Side-chain replacements in a minibinder against a Micrococcales glyoxalase

The starting design is an 80-residue helical minibinder, modelled with its first helix, its fourth helix and a loop resting against a glyoxalase from Micrococcales.

Target sequence: MFLHHVQLSMGSGKETLARSFYVGALGLTEVPKPPSLQQRGGCWFRAFEGEQVVAEVHLGVDQNFVPSGKAHPAFLVKNIATLEAMARRIESGGHELSWVERHSFEGYQRFHCRDPFGNRIEILARGLNNN

Starting binder sequence: MSETERRLESVYQRAVRLAEEARREGMSAAEYRRRKEALLEEVRAMPEEDLREAEKSDVPGLTFEMLLEAALRQADRLLQ

This is the structural model for those sequences.
Amino acid sequence: MFLHHVQLSMGSGKETLARSFYVGALGLTEVPKPPSLQQRGGCWFRAFEGEQVVAEVHLGVDQNFVPSGKAHPAFLVKNIATLEAMARRIESGGHELSWVERHSFEGYQRFHCRDPFGNRIEILARGLNNN
Amino acid sequence: MSETERRLESVYQRAVRLAEEARREGMSAAEYRRRKEALLEEVRAMPEEDLREAEKSDVPGLTFEMLLEAALRQADRLLQ
């Protein structure tokens, strides 16, 4: 069994905000939604290694969305230098970001942030000496 | 939603599909370049006042062309 995707919620008509974060800050690639789902709004994003899909995030419109305080996906990045550069991009975009848990997961360094809709996101890299 | 906003979303969705087709189907650099330029030309042909009004977003300084180029970033490797 493999994780195929994570579903998150977004605001109606806010695709530009979603794209600025998931493509602009995180570096994910937007992919087409199936035609049968196009009218629902929302955006699908993928991470690739070469030709292989390694992560997929679906943002769907939810009229009653209330952000969770704790539920979140976590994304692994290549190294600490990549982690720190991404954090700077997220902060420069004005998004909430926390290093409070940077060292609390043995073998990793990590931060938590919030996307434009309040979804909690974790980004981590292995805590090895390769910058 | 304004007519310009609707047209821009249509252009954006076609860019997303172009990138997917380029990835999956082995598109030539020449064909990719032609289709990319056609999308950019559609945006540049829109009246500047309509674009400015439609580009008013919650993200200051973000233009539609910046979003379009971000959507095509991976497929742009065909041009290199």

Along the binder's first helix, E9 forms a salt bridge with target R19, while Y12 lies against target R19 and E30 and hydrogen-bonds to the latter. Binder V16 covers target E30, V31 and P32, binder E20 meets target P32, and binder R23 leans on target F48. In the loop, D58 pairs with target K14 and touches target L17, while V59 and L62 sit against target S20. From the fourth helix, L67 reaches target R19 and Q74 reaches target F48.

All structures here are predictions, and every binding outcome is computed from them, not measured. Each variant makes replacements in the binder and is compared with the parent sequence, meaning the best design so far.

What verdict would you give Y12E+E20M? Strongly unfavourable; predicted binding goes far down. The variant cannot be placed reliably on the target. Losing the ring at binder position 12 and putting a negative charge beside target E30 is a plausible cause, though E20M may contribute.

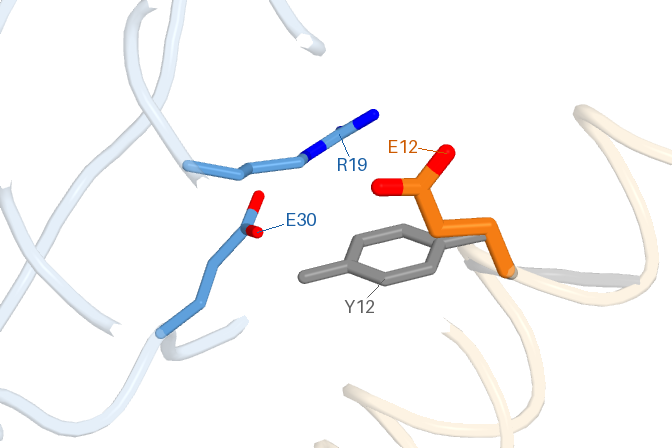
Y12E overlaid on the parent's pose near target R19 and E30, with the old side chain gray, the new one orange and target residues blue. In every panel, a dashed line is a polar contact in that particular model; the text counts only contacts that most of the models share.

Does Q13S+Q74H help or hurt? It helps predicted binding greatly, and this variant becomes the parent sequence. Binder H74 keeps the contact with target F48 and adds a hydrogen bond to the backbone of target G50, while binder position 13 goes from marginal contact to none that persists. Elsewhere, binder L67 gains target V23 and binder D58 leaves target L17. A ring that can both pack and hydrogen-bond seems the likelier explanation, but the two replacements are not separated here.

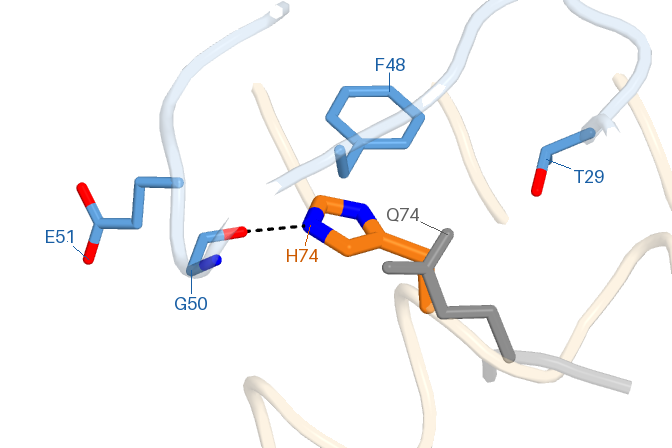
Q74H beside target T29, F48, G50 and E51.

Assume V59P is introduced. Is binding predicted to drop? No, it is predicted to rise, and P59 is carried forward. Valine touches target S20, whereas proline touches both T16 and S20 on that target helix. The broader contact may explain the gain, and proline's restricted backbone may also steady the loop.

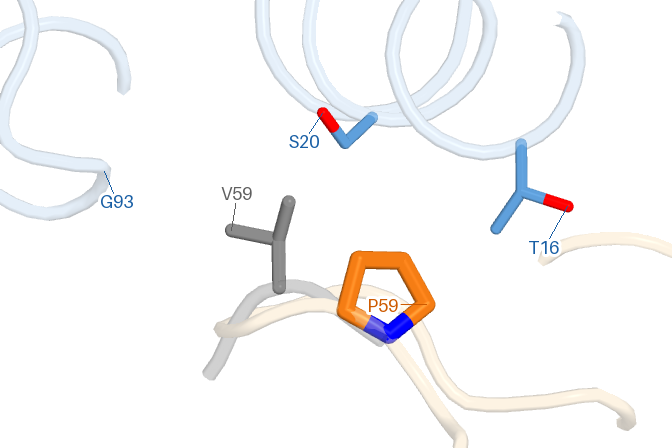
V59P with target T16, S20 and G93.

Is E9Y+R23V+L78R an improvement over the parent sequence? No, it is predicted to be a long step backward, with no dependable bound arrangement. In the parent, binder E9 pairs with target R19, binder R23 meets target F48, and binder L78 lies against target E51. Tyrosine cannot supply the salt bridge and valine has less reach than arginine, but no single replacement can be blamed.

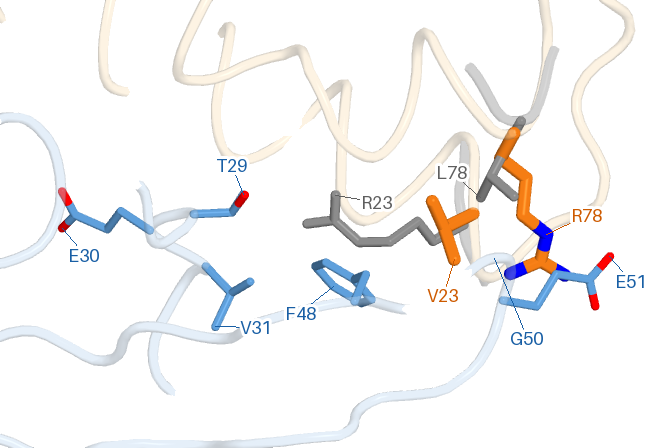
R23V and L78R overlaid on the parent's pose, near target residues including F48, G50 and E51.

Is R23V+P59S+L62F worth making? Probably not; binding is predicted to fall sharply. Binder V23 loses hold of target F48, binder S59 only grazes target T16 and S20, and binder position 62 shifts from target R19 and S20 to G24. Binder H74 also loses its hydrogen bond to target G50. A new contact between binder D58 and target T16 apparently cannot offset these losses.

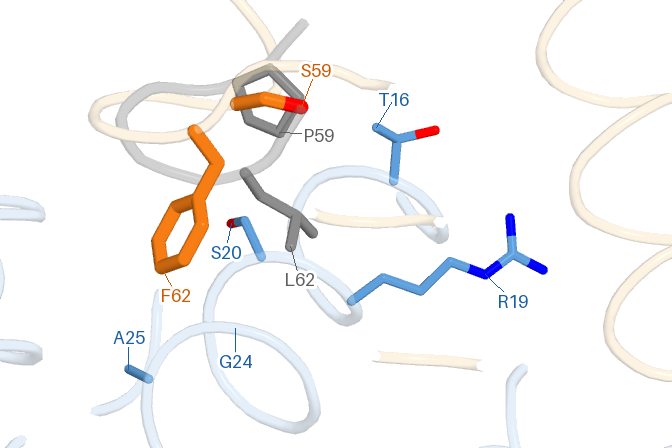
L62F and P59S with target T16, R19, S20, G24 and A25.

In the computational model, does H74N tighten or loosen the complex? It loosens it. Asparagine retains both the contact with target F48 and the hydrogen bond to the target G50 backbone, so the contacts do not explain the drop. Histidine's ring may simply fit against phenylalanine better than a small amide does.

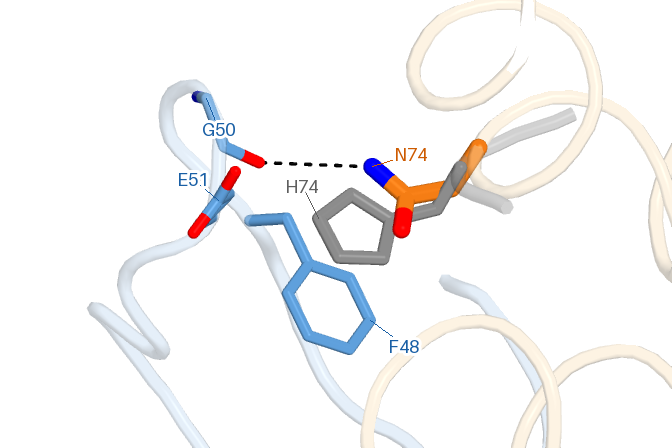
H74N beside target F48, G50 and E51.

What verdict does L62N+L78A deserve? Very unfavourable; computed binding goes down steeply. The parent's L62 rests on target R19 and S20, and its L78 on target E51. Their replacements merely brush target S20 and E51, respectively. Both remove nonpolar surface, so lost packing at either or both sites probably accounts for the fall.

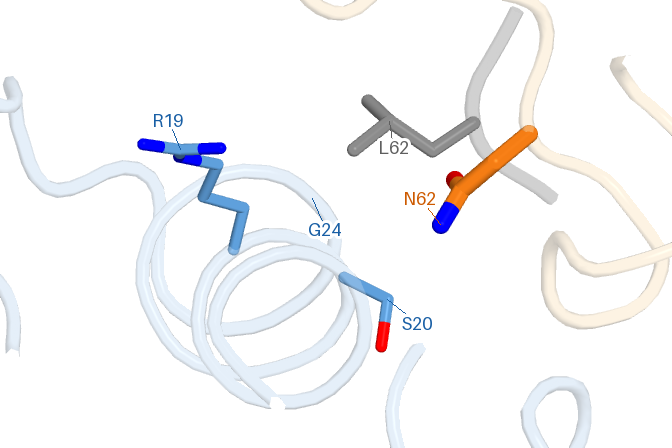
L62N with target R19, S20 and G24.

Does E20F+R23W+L62T help or hurt? It hurts predicted binding, despite several new contacts. Binder F20 adds target V31, binder W23 adds target V53 and a hydrogen bond to the target E51 backbone, and binder P59 picks up target L17. However, the salt bridge that this parent's E20 makes with target R46 disappears, and binder T62 keeps target S20 but not R19. Those losses may outweigh the added aromatic packing.

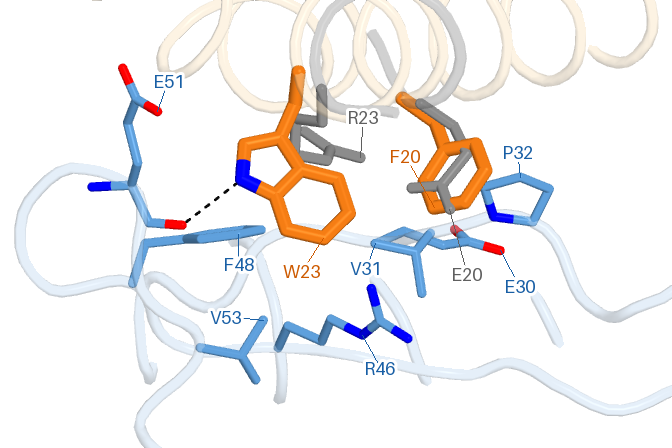
R23W and E20F among target V31, P32, R46, F48, E51 and V53.

Suppose Y12F+L62I is introduced. Is binding predicted to drop? Yes, and by a lot, leaving no trustworthy model of the complex. Phenylalanine lacks the hydroxyl with which binder Y12 can bond to target E30, and isoleucine changes the shape presented to target R19 and S20. Either could matter, conservative as both replacements look.

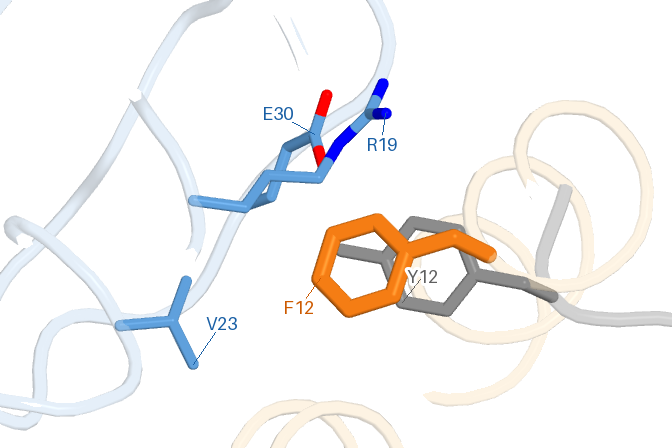
Y12F near target R19, V23 and E30.

Does Y12E+R17L improve on the parent sequence? No, it is a large predicted setback, and the binder's placement becomes uncertain. The parent's R17 only skims target P32, whereas its Y12 is closely engaged with target R19 and E30. Suspicion therefore falls again on glutamate at position 12, although it is not tested alone.

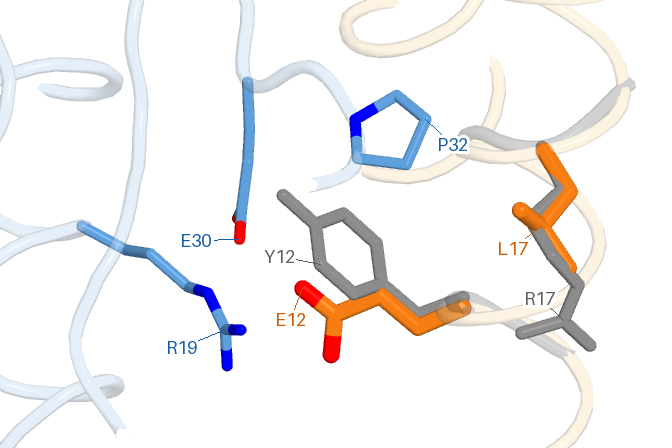
Y12E and R17L overlaid on the parent's pose, with target R19, E30 and P32.

Would A38E+P60A be worthwhile? Probably not; a steep fall in binding is predicted, and no convincing complex emerges. Neither binder A38, in the second helix, nor binder P60, in the loop, touches the target consistently in the parent, so contacts offer no explanation. An effect on the binder's fold or loop shape is possible.

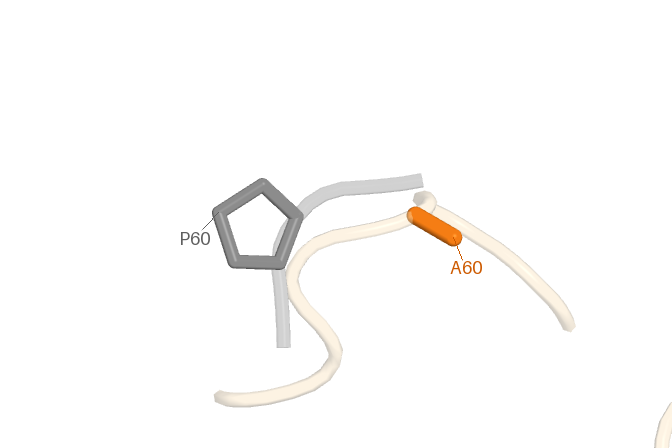
P60A overlaid on the parent's pose, with no target residue close enough to draw.

In the model, does E9S+Y12E+L62H tighten or loosen the complex? It loosens it severely, to the point that the new contacts cannot be read with confidence. All three original binder residues touch target R19. Removing its salt-bridge partner while making two of its packing partners more polar plausibly dismantles that patch.

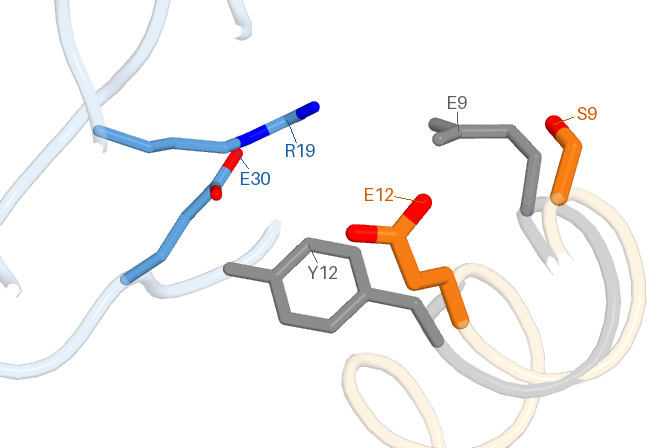
Y12E and E9S overlaid on the parent's pose beside target R19 and E30.

How would you judge V16L+P59D+L62N? Highly unfavourable; expected binding goes far down. Binder L16 keeps target E30 and P32 but loses V31. Binder D59 trades proline's packing for a hydrogen bond to target S20, and binder N62 again scarcely reaches that serine. The hydrogen bond appears too little to repay the packing lost across these sites.

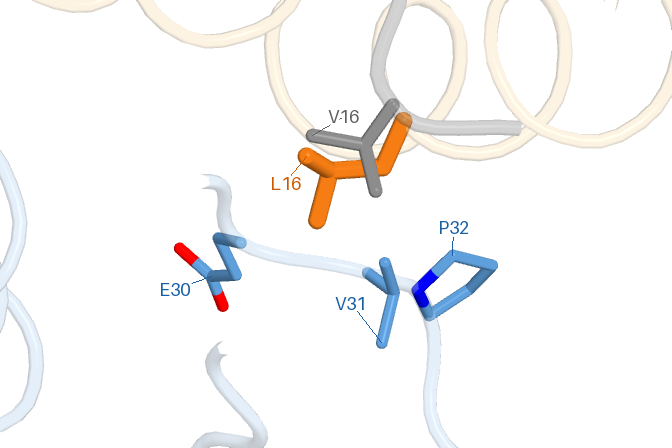
V16L against target E30, V31 and P32.

Does Y12W+A71Q help or hurt? It helps, by prediction, and both replacements enter the parent sequence. Binder W12 preserves the hydrogen bond to target E30 and now lies against target R19 and V23. Where binder A71 hardly reaches target T29, Q71 rests on target T29 and E30 and hydrogen-bonds to the E30 backbone. Binder P59 also moves from target T16 to G93, and binder L67 gains target S20. Both larger side chains may fill spare room while satisfying a polar partner, so the credit cannot be divided.

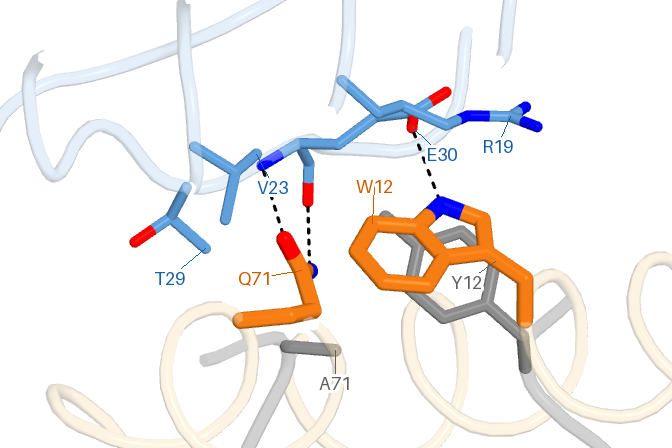
Y12W and A71Q with target R19, V23, T29 and E30.

Assume S13Q+R23I+D58L is introduced. Is binding predicted to drop? No, it is predicted to rise, and all three are carried forward. Binder I23 meets target F48, as arginine does in the parent. The restored binder Q13 just brushes target R19, and binder position 58 remains at the fringe of target T16 and S20. Binder H74 gains packing against target G50, and binder L78 against target E51. Isoleucine may suit the nonpolar ring of target F48, but its share of the gain is unknown.

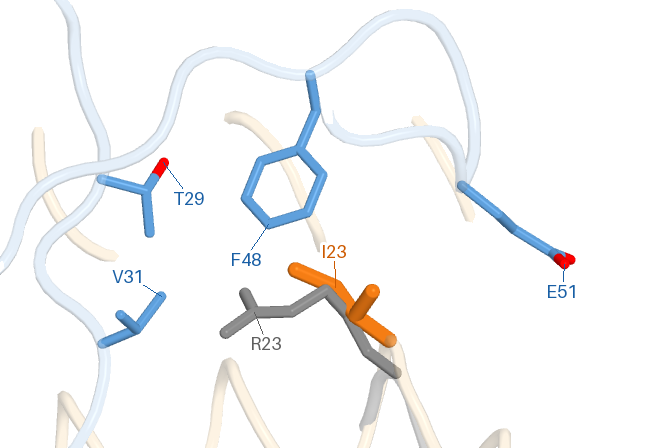
R23I near target T29, V31, F48 and E51.

Is E20Q+P60I an improvement over the parent sequence? No, it is predicted to be on par, so the parent stays. Binder Q20 still rests on target P32, and binder position 60 still only grazes target S92. Binder R24 gains contact with target F48 and a hydrogen bond to the target E51 backbone, while binder L78 loses that glutamate. In this setting, neither the charge at position 20 nor the proline at 60 seems essential.

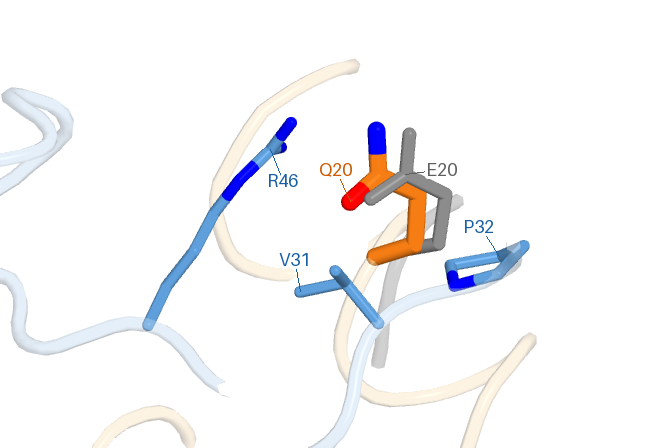
E20Q beside target V31, P32 and R46.

Is R17Q+P59T+L78K worth it? Not for binding; little change is expected, and the parent is kept. Binder T59 retains target S20 and G93 and adds a backbone hydrogen bond with S20. Binder K78 gives up target G50 but forms a salt bridge with target E51, and binder position 17 stays peripheral. Binder A70 gains target V23 as binder L67 loses target S20. These exchanges may roughly cancel.

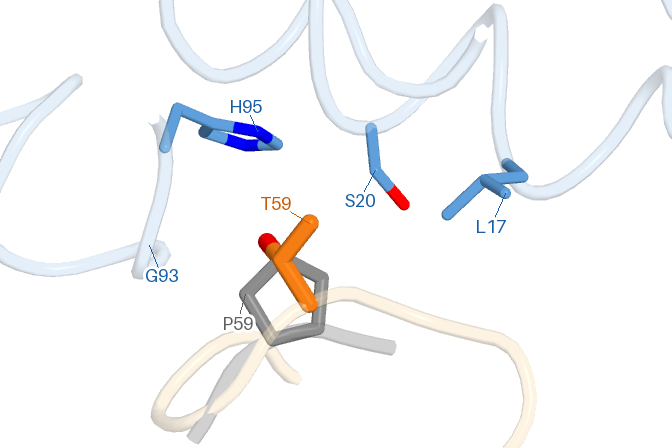
P59T with target L17, S20, G93 and H95.

The best design overall differs from the start by Y12W+R23I+D58L+V59P+A71Q+Q74H. Its interface is modelled with confidence, and it is predicted to bind far better than the starting design.

Final binder sequence: MSETERRLESVWQRAVRLAEEAIREGMSAAEYRRRKEALLEEVRAMPEEDLREAEKSLPPGLTFEMLLEAQLRHADRLLQ

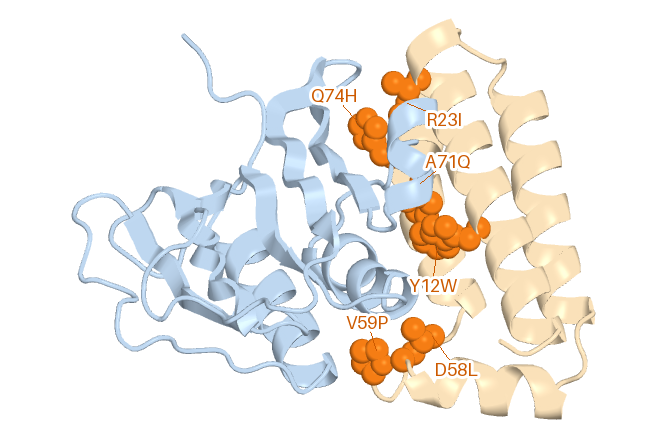
The whole final complex, with the target pale blue, the binder pale orange and side chains that differ from the start as orange spheres.

The predictions favour a binder that surrounds target R19 and E30. That means an acid at binder position 9, an aromatic hydrogen-bond donor at 12 and leucine at 67, with tryptophan at 12 and glutamine at 71 doing well as a pair. Valine at binder position 16 covers target E30 through P32, and position 20 appears to accept glutamate or glutamine. Around target F48, G50 and E51, the models prefer histidine to asparagine at binder position 74, accompanied in the best design by isoleucine at 23 and leucine at 78, where lysine also seems tolerable. Against target S20, they favour leucine at binder position 62 and proline at 59, with threonine a possible alternative to proline.

The predictions argue against glutamate or phenylalanine at binder position 12, valine at 23, serine or aspartate at 59, and giving up E9 or L62, although each of these warnings comes from variants with several replacements. Overall, they favour adding hydrogen bonds to the target's backbone while preserving close packing, and they do not reward extra contacts for their own sake.